Interviewer: The target is a bacterial HIT domain-containing protein, with this sequence: MEQPGKCELCVPQSVLSENALAYMRTDNHPMSRGHVLVIPKRHVVDFFDMTHEEQVAVLELLRKAHGLAAAEHSPDGFNIGVNIGQAAGQSRMHVHVHLIPRYTGDVPDPKGGVRCVLAGSRPA

The starting binder is a nanobody: QVQLQESGGGLVQAGGSLRLSCTTSGFTGRILLLSWFRQAPGEEREFVGAISRSGKFTDYADSVKGRFTISRDNAKNTFYLQMNSLKTEDTAVYYCAALVFLDEGDYPTSGWAYWGQGTQVTVSS

The two are predicted to dock like this:
Amino acid sequence: MEQPGKCELCVPQSVLSENALAYMRTDNHPMSRGHVLVIPKRHVVDFFDMTHEEQVAVLELLRKAHGLAAAEHSPDGFNIGVNIGQAAGQSRMHVHVHLIPRYTGDVPDPKGGVRCVLAGSRPA
Amino acid sequence: QVQLQESGGGLVQAGGSLRLSCTTSGFTGRILLLSWFRQAPGEEREFVGAISRSGKFTDYADSVKGRFTISRDNAKNTFYLQMNSLKTEDTAVYYCAALVFLDEGDYPTSGWAYWGQGTQVTVSS
């Protein structure tokens, strides 16, 4: 578990917006134009260990992240997701919620969306 | 590289107004966001507001919403922070910042944040 003083996400960088309990930033390895992260300011590892107020603060910034992407990049859709725990691919042990703008044609077959997080999975 | 220079800081009485300017130069066409931050002595730097490259997205911290307005003049490579109804709590060094991205074709890349050197705003009671 990362210590707060060594956690990259505890020190806000590349900040696009913030409120009392959270900030949003660019992703260092964006999957698409407008990909941002929304992150609670407190060092908290598990999304479900955030307070109610922190969850609300995160949702407020997700709305702003959507507005910025819509204004500047005109995406055709979005995925929102969070990796919770190592089994789900969480590599930074500080909550970060992804907003990923999507553009028609960015993959050959987008059907399934977030359901495709498991290899070989098929949407119903 | 982007260079940023703030101006317009000074002393103003509570309830007054002040306009800060930030002049940009260098790779200004790659700027995604132009932002204002502030830092009071002994405190961490705090977000004040931002305007996007297109001007269609603006955002403000709750503490300044309704009192501060960000605008830009692309012909002069300058953006502004209009501060109205100033409070003593607004006393700080104000920094402008630019978030710049590198557009290598159609694939998005990480951006870089650039900072000005700061301008002091002091609001007296």

Designer: All the structures and binding effects we discuss are computed predictions rather than measurements.

Interviewer: With each chain numbered sequentially, the first step is F101Y/S110P, in the binder's CDR3. What happens?

Designer: Predicted affinity rises, so this becomes the reference, the design we build on. F101 had no steady contact, whereas Y101 rests against target H73. Position 110 trades target N28 for T26, and proline may also stiffen the loop. Elsewhere, binder Y107 gains target S32 while binder K56 loses its packing on target A71. This step cannot divide the credit between the substitutions.

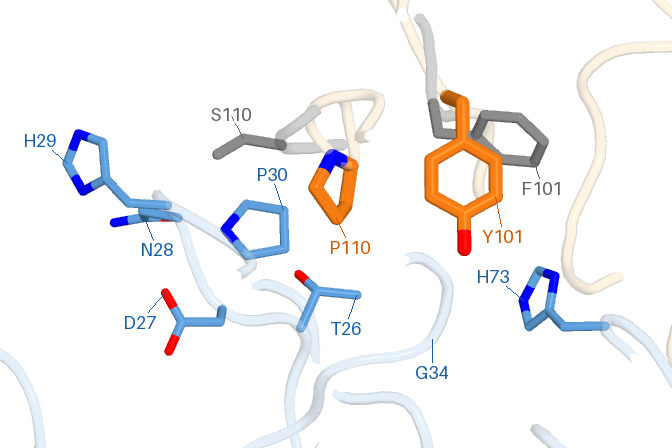
F101Y/S110P near target T26, N28 and H73, with old side chains gray, new ones orange and target residues blue. The close-ups each come from a single predicted structure, whose polar contacts are dashed; the discussion ignores those that don't recur across predictions.

Interviewer: What about S54G/D106G, in CDR2 and CDR3?

Designer: It ranks far lower, and the binder can no longer be placed reliably. S54 hydrogen-bonded to target E72 through both backbone and side chain, while D106 only grazed target R33. Losing the serine hydroxyl is a plausible cause, though two glycines could also loosen the loops.

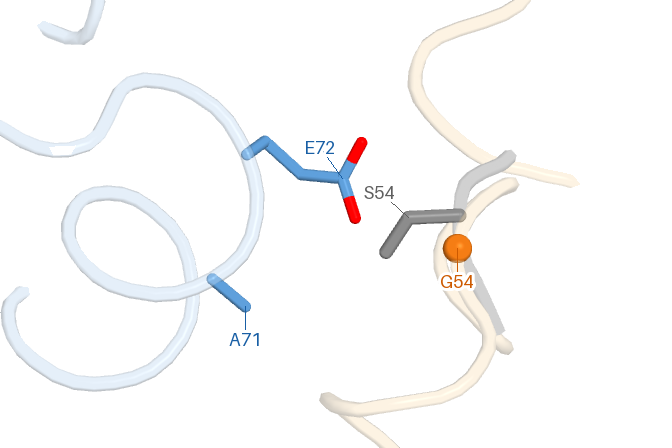
S54G beside target A71 and E72.

Interviewer: How does S52N/F57N, both in CDR2, compare?

Designer: Predicted binding is much weaker, with no trustworthy arrangement of the complex. S52 hydrogen-bonded to target E72, and F57 lay across K64, G67 and L68 on the target helix. A small polar asparagine probably cannot replace that broad ring, but either substitution could be responsible.

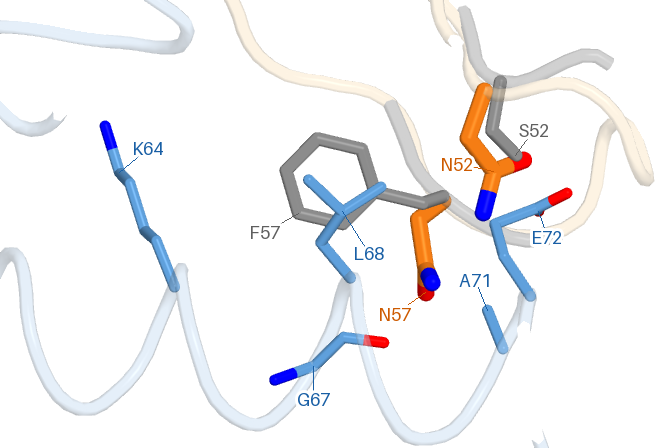
S52N/F57N laid onto the earlier design's pose, near target K64, G67, L68 and E72.

Interviewer: And S54T/T109S, in CDR2 and CDR3?

Designer: Predicted affinity is about level, so the reference stays. T54 keeps a hydrogen bond to target E72 and packs against it, consistent with a hydroxyl being useful here. Position 109 gives up only a faint contact with target N28.

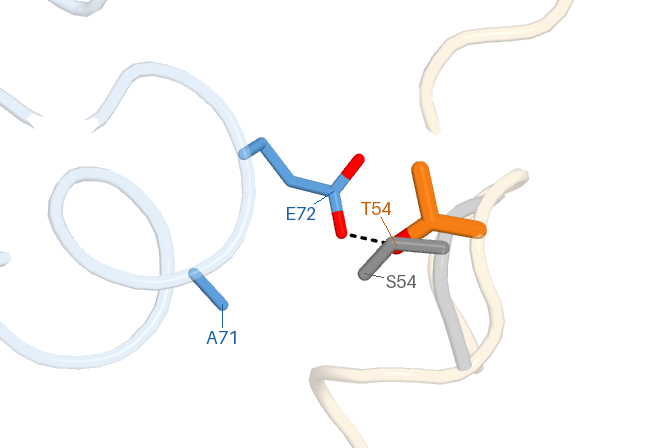
S54T beside target A71 and E72.

Interviewer: What does G111A do on its own in CDR3?

Designer: It brings a large predicted gain and becomes the reference. Glycine had no stable contact, but alanine sits against target T26. Binder P108 also settles onto target P30 and S32, while binder Y107 leaves S32. The added methyl may both fill a small gap and restrict the loop to a shape that suits this surface.

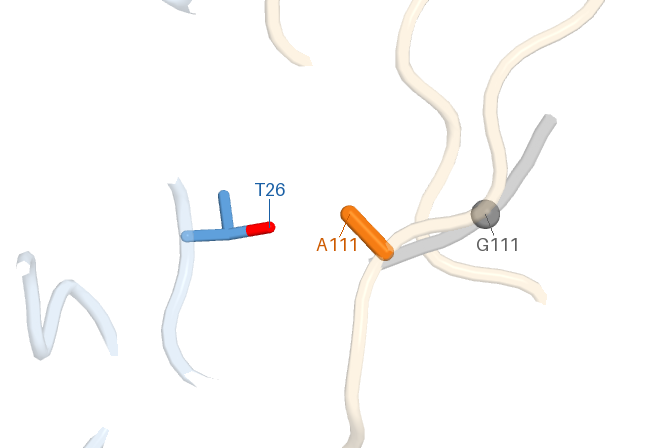
G111A next to target T26.

Interviewer: Next comes S52D/G105D, in CDR2 and CDR3.

Designer: That is far inferior by the score, and the binder's placement becomes uncertain. Aspartate would put a negative charge where S52 hydrogen-bonded to target E72, itself negative, so repulsion is a reasonable inference. G105 had no consistent contact, although replacing it could disturb the loop. Both steps that replace S52 fare badly, but neither isolates it.

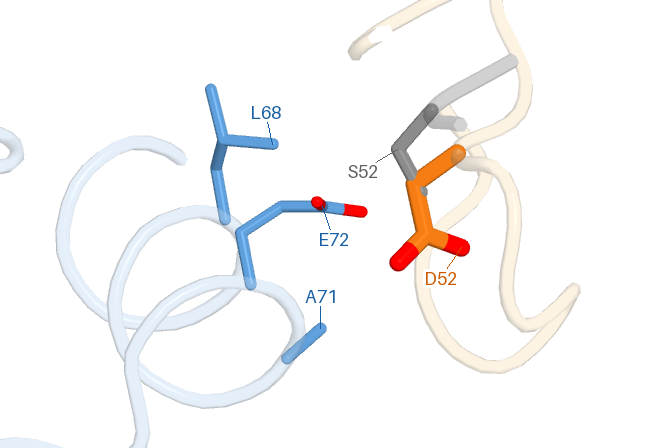
S52D near target L68, A71 and E72.

Interviewer: Where does L99H/A113Q, within CDR3, rank?

Designer: Higher, and it is the new reference. L99 packed against target S14 and L16. Histidine keeps the L16 contact and hydrogen-bonds to both the backbone and side chain of S14. Q113 reaches the backbone of target S14 and V15, where alanine made no lasting contact. Together they appear to satisfy polar groups on this target loop. Binder Y101 also gains packing with target R33 and a hydrogen bond to target H73, though binder A111 eases away from target T26.

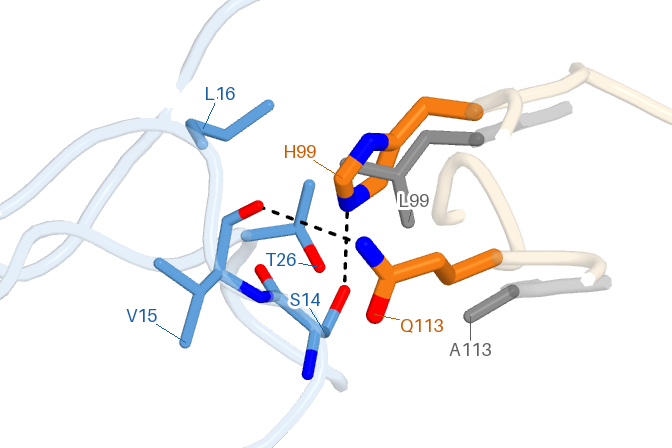
L99H/A113Q with target S14, V15, L16 and T26.

Interviewer: What follows from Y101F/T109S, also in CDR3?

Designer: Predicted binding hardly changes, and the reference is kept. Phenylalanine loses the hydrogen bond to target H73 and the contact with target R33, but its ring still meets H73. Position 109 stays peripheral, brushing target P30. The tyrosine hydroxyl therefore looks dispensable in this setting.

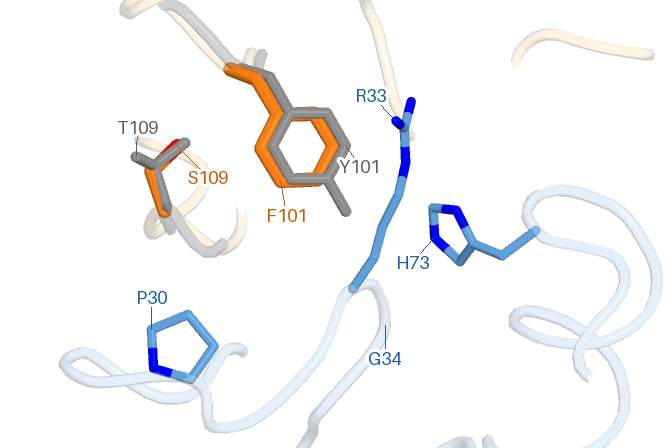
Y101F/T109S near target P30, R33 and H73.

Interviewer: How about H99L/E104S in the same loop?

Designer: Predicted affinity falls. Leucine touches target S14, L16 and T26, but its side chain cannot make histidine's hydrogen bonds. Binder Y101 also loses target R33, and binder P110 loses target P30. Position 104 has no steady contact either way, which points toward H99 as the important residue without proving it.

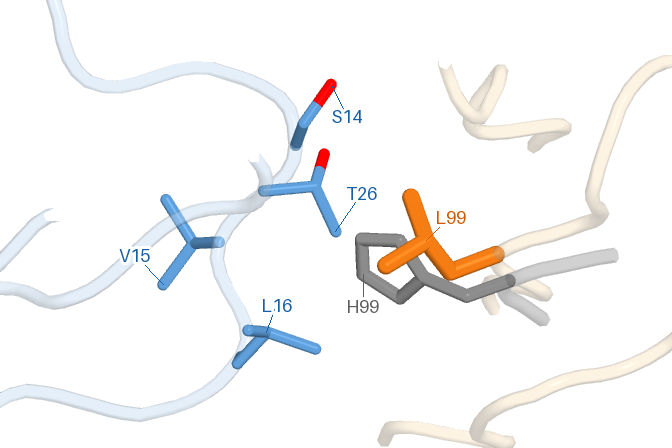
H99L among target S14, V15, L16 and T26.

Interviewer: And the CDR3 pair T109A/A111G?

Designer: A predicted loss. Position 109 still skims target P30, while glycine gives up alanine's light contacts with target S14 and T26. Binder H99 loses a hydrogen bond to target S14, and binder Y101 loses target R33. Given the earlier result for G111A alone, I suspect alanine helps hold the wider loop in position.

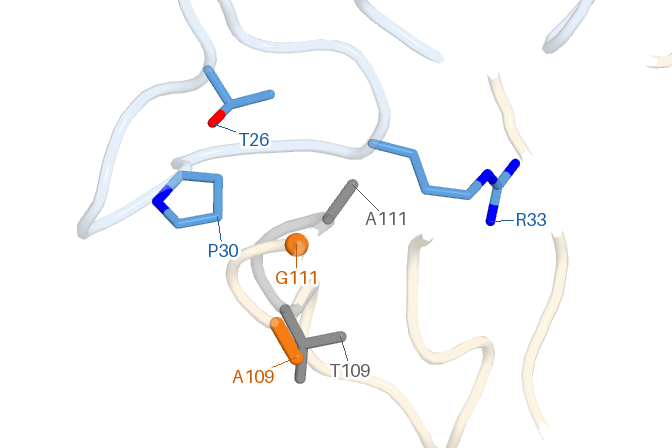
T109A/A111G near target T26, P30 and R33.

Interviewer: What is the result for P108M/Q113T, again in CDR3?

Designer: It is inferior by the score. Methionine covers the same target residues as proline, P30, M31 and S32. The shorter threonine, however, loses glutamine's hydrogen bonds to the backbone of target S14 and V15. Binder H99 swaps its bonds to S14 for one to the V15 backbone, and binder Y101 parts from target R33. Lost reach at 113 is a likely explanation, though removing proline may contribute.

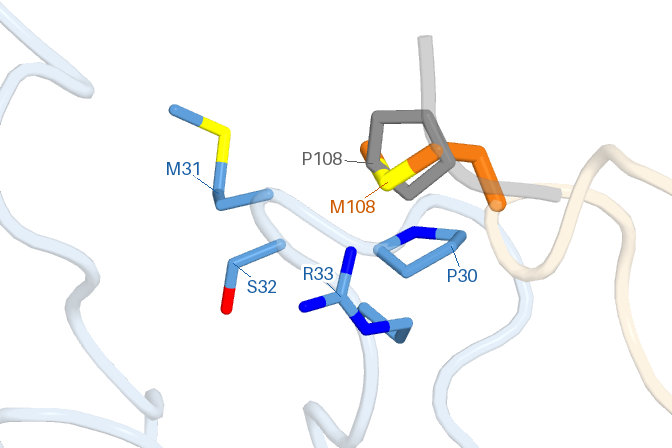
P108M beside target P30, M31 and S32.

Interviewer: What happens with the single CDR3 substitution Y101Q?

Designer: Predicted affinity falls sharply. Tyrosine lay against target R33 and H73 and hydrogen-bonded to H73, whereas glutamine scarcely reaches H73. Since phenylalanine was tolerated, the aromatic ring seems to be what matters. A flexible amide offers hydrogen-bonding groups but no comparable packing surface.

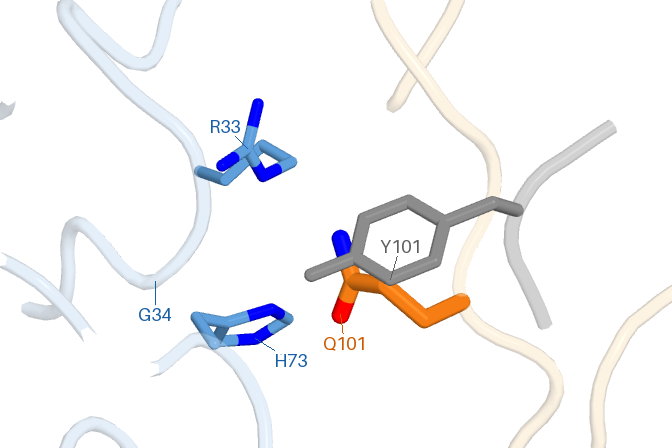
Y101Q with target R33, G34 and H73.

Interviewer: And P108H alone, further along that loop?

Designer: It ranks about the same and is not carried forward. Proline's packing across target P30, M31 and S32 gives way to a hydrogen bond with the P30 backbone and continued contact with M31. Binder Y107 also picks up target R33. The exchanges appear to balance, so proline is not essential here.

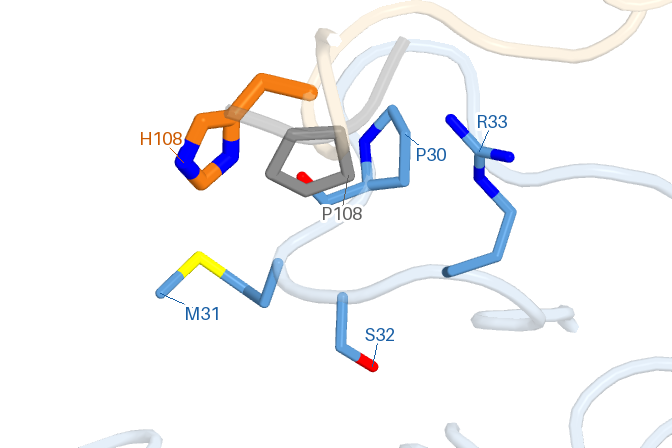
P108H near target P30, M31, S32 and R33.

Interviewer: How does L32I/Y101R, in CDR1 and CDR3, fare?

Designer: It gives a large predicted loss, and the binder shifts on the target. R101 finds no steady partner, perhaps because target R33 is also positive. I32 keeps target E72 but loses L68. Binder L33 moves from target L16 to L68, and binder A111 meets target S14 and V15, while framework F37 and F47 lose target V15 and S17, respectively. This fits a need for a ring at 101, although L32I may share the blame.

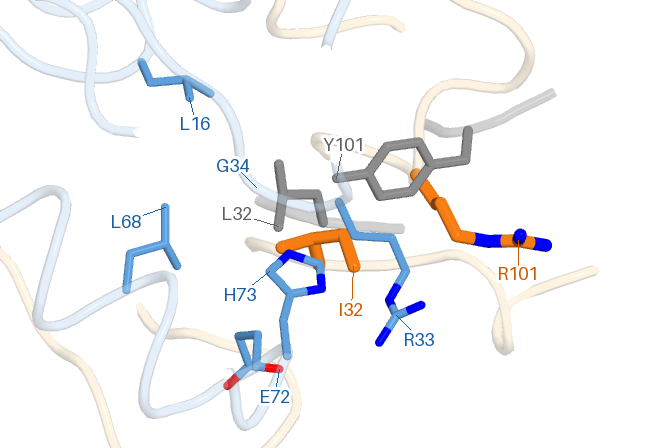
L32I/Y101R with target R33, L68, E72 and H73.

Interviewer: What about L33W/W112F, also in CDR1 and CDR3?

Designer: There is no clear predicted gain or loss, so the reference holds. Tryptophan at 33 retains leucine's contact with target L16, hydrogen-bonds to its backbone and reaches target L68. Binder F47 gains L16 too, but binder Y101 loses its hydrogen bond to target H73. Neither residue at 112 engages the target steadily. The contacts do not fully explain why the additions bring no benefit.

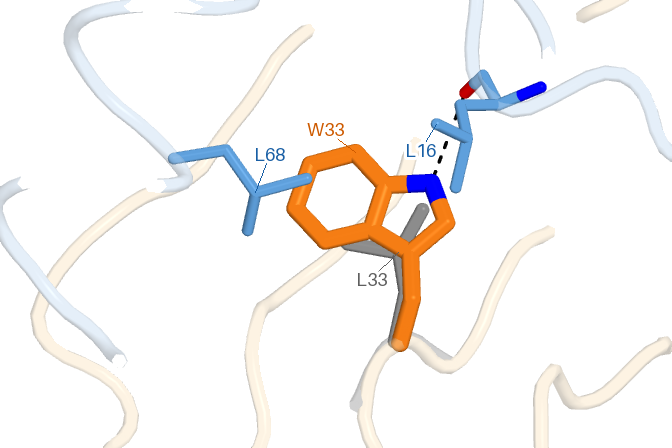
L33W near target L16 and L68.

Interviewer: And K56R/T109S, in CDR2 and CDR3?

Designer: It ranks alongside the reference, which stays. Arginine preserves lysine's charge and its glancing contact with target A71, adding only a brush with target E72. Serine, like threonine, just skims target P30 and R33. Both look like conservative changes at the rim of the interface.

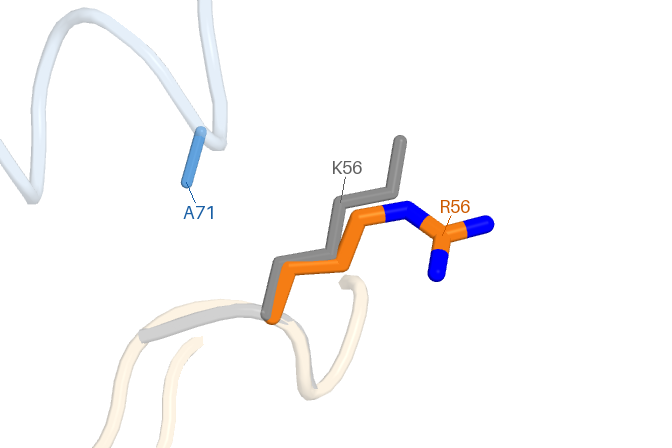
K56R beside target A71.

Interviewer: Which design is best overall?

Designer: The one carrying L99H/F101Y/S110P/G111A/A113Q. It ranks far higher than the start, and its interface is predicted with confidence.

Its sequence is: QVQLQESGGGLVQAGGSLRLSCTTSGFTGRILLLSWFRQAPGEEREFVGAISRSGKFTDYADSVKGRFTISRDNAKNTFYLQMNSLKTEDTAVYYCAAHVYLDEGDYPTPAWQYWGQGTQVTVSS

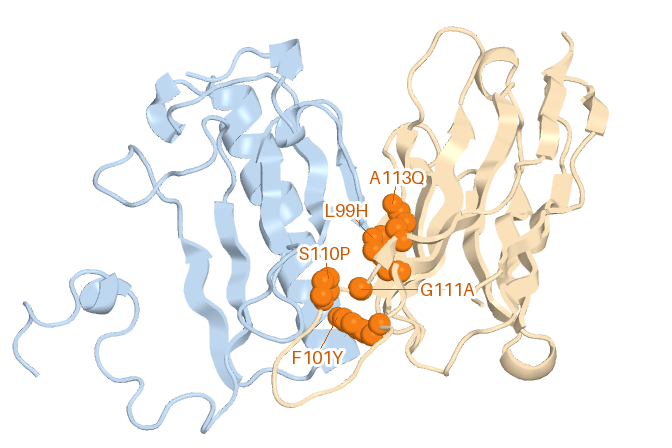
The whole final complex, with the target pale blue, the binder pale orange and side chains that differ from the start as orange spheres.

Interviewer: So what does this target want from a binder?

Designer: Along the target helix, the predictions favor small hydroxyl side chains at binder 52 and 54 facing target E72, with hydrophobic F57 and L32 against target L68. That evidence comes from paired substitutions. Binder D59 forms a salt bridge with target K64, and binder L33, F37 and F47 cover target V15 through E18, though of these only 33 is varied.

In CDR3, they favor an aromatic ring at 101 against target H73, alanine over glycine at 111, and side chains at 99 and 113 that can reach and hydrogen-bond to the target loop around S14, as histidine and glutamine do. Prolines at 108 and 110 fit the surface around target P30, with histidine also accepted at 108. Binder positions 56 and 109 tolerate conservative changes.

The predictions argue against glutamine or arginine at 101, glycine at 54 or 111, an acidic residue facing target E72, and trading the ring at 57 for a small polar side chain.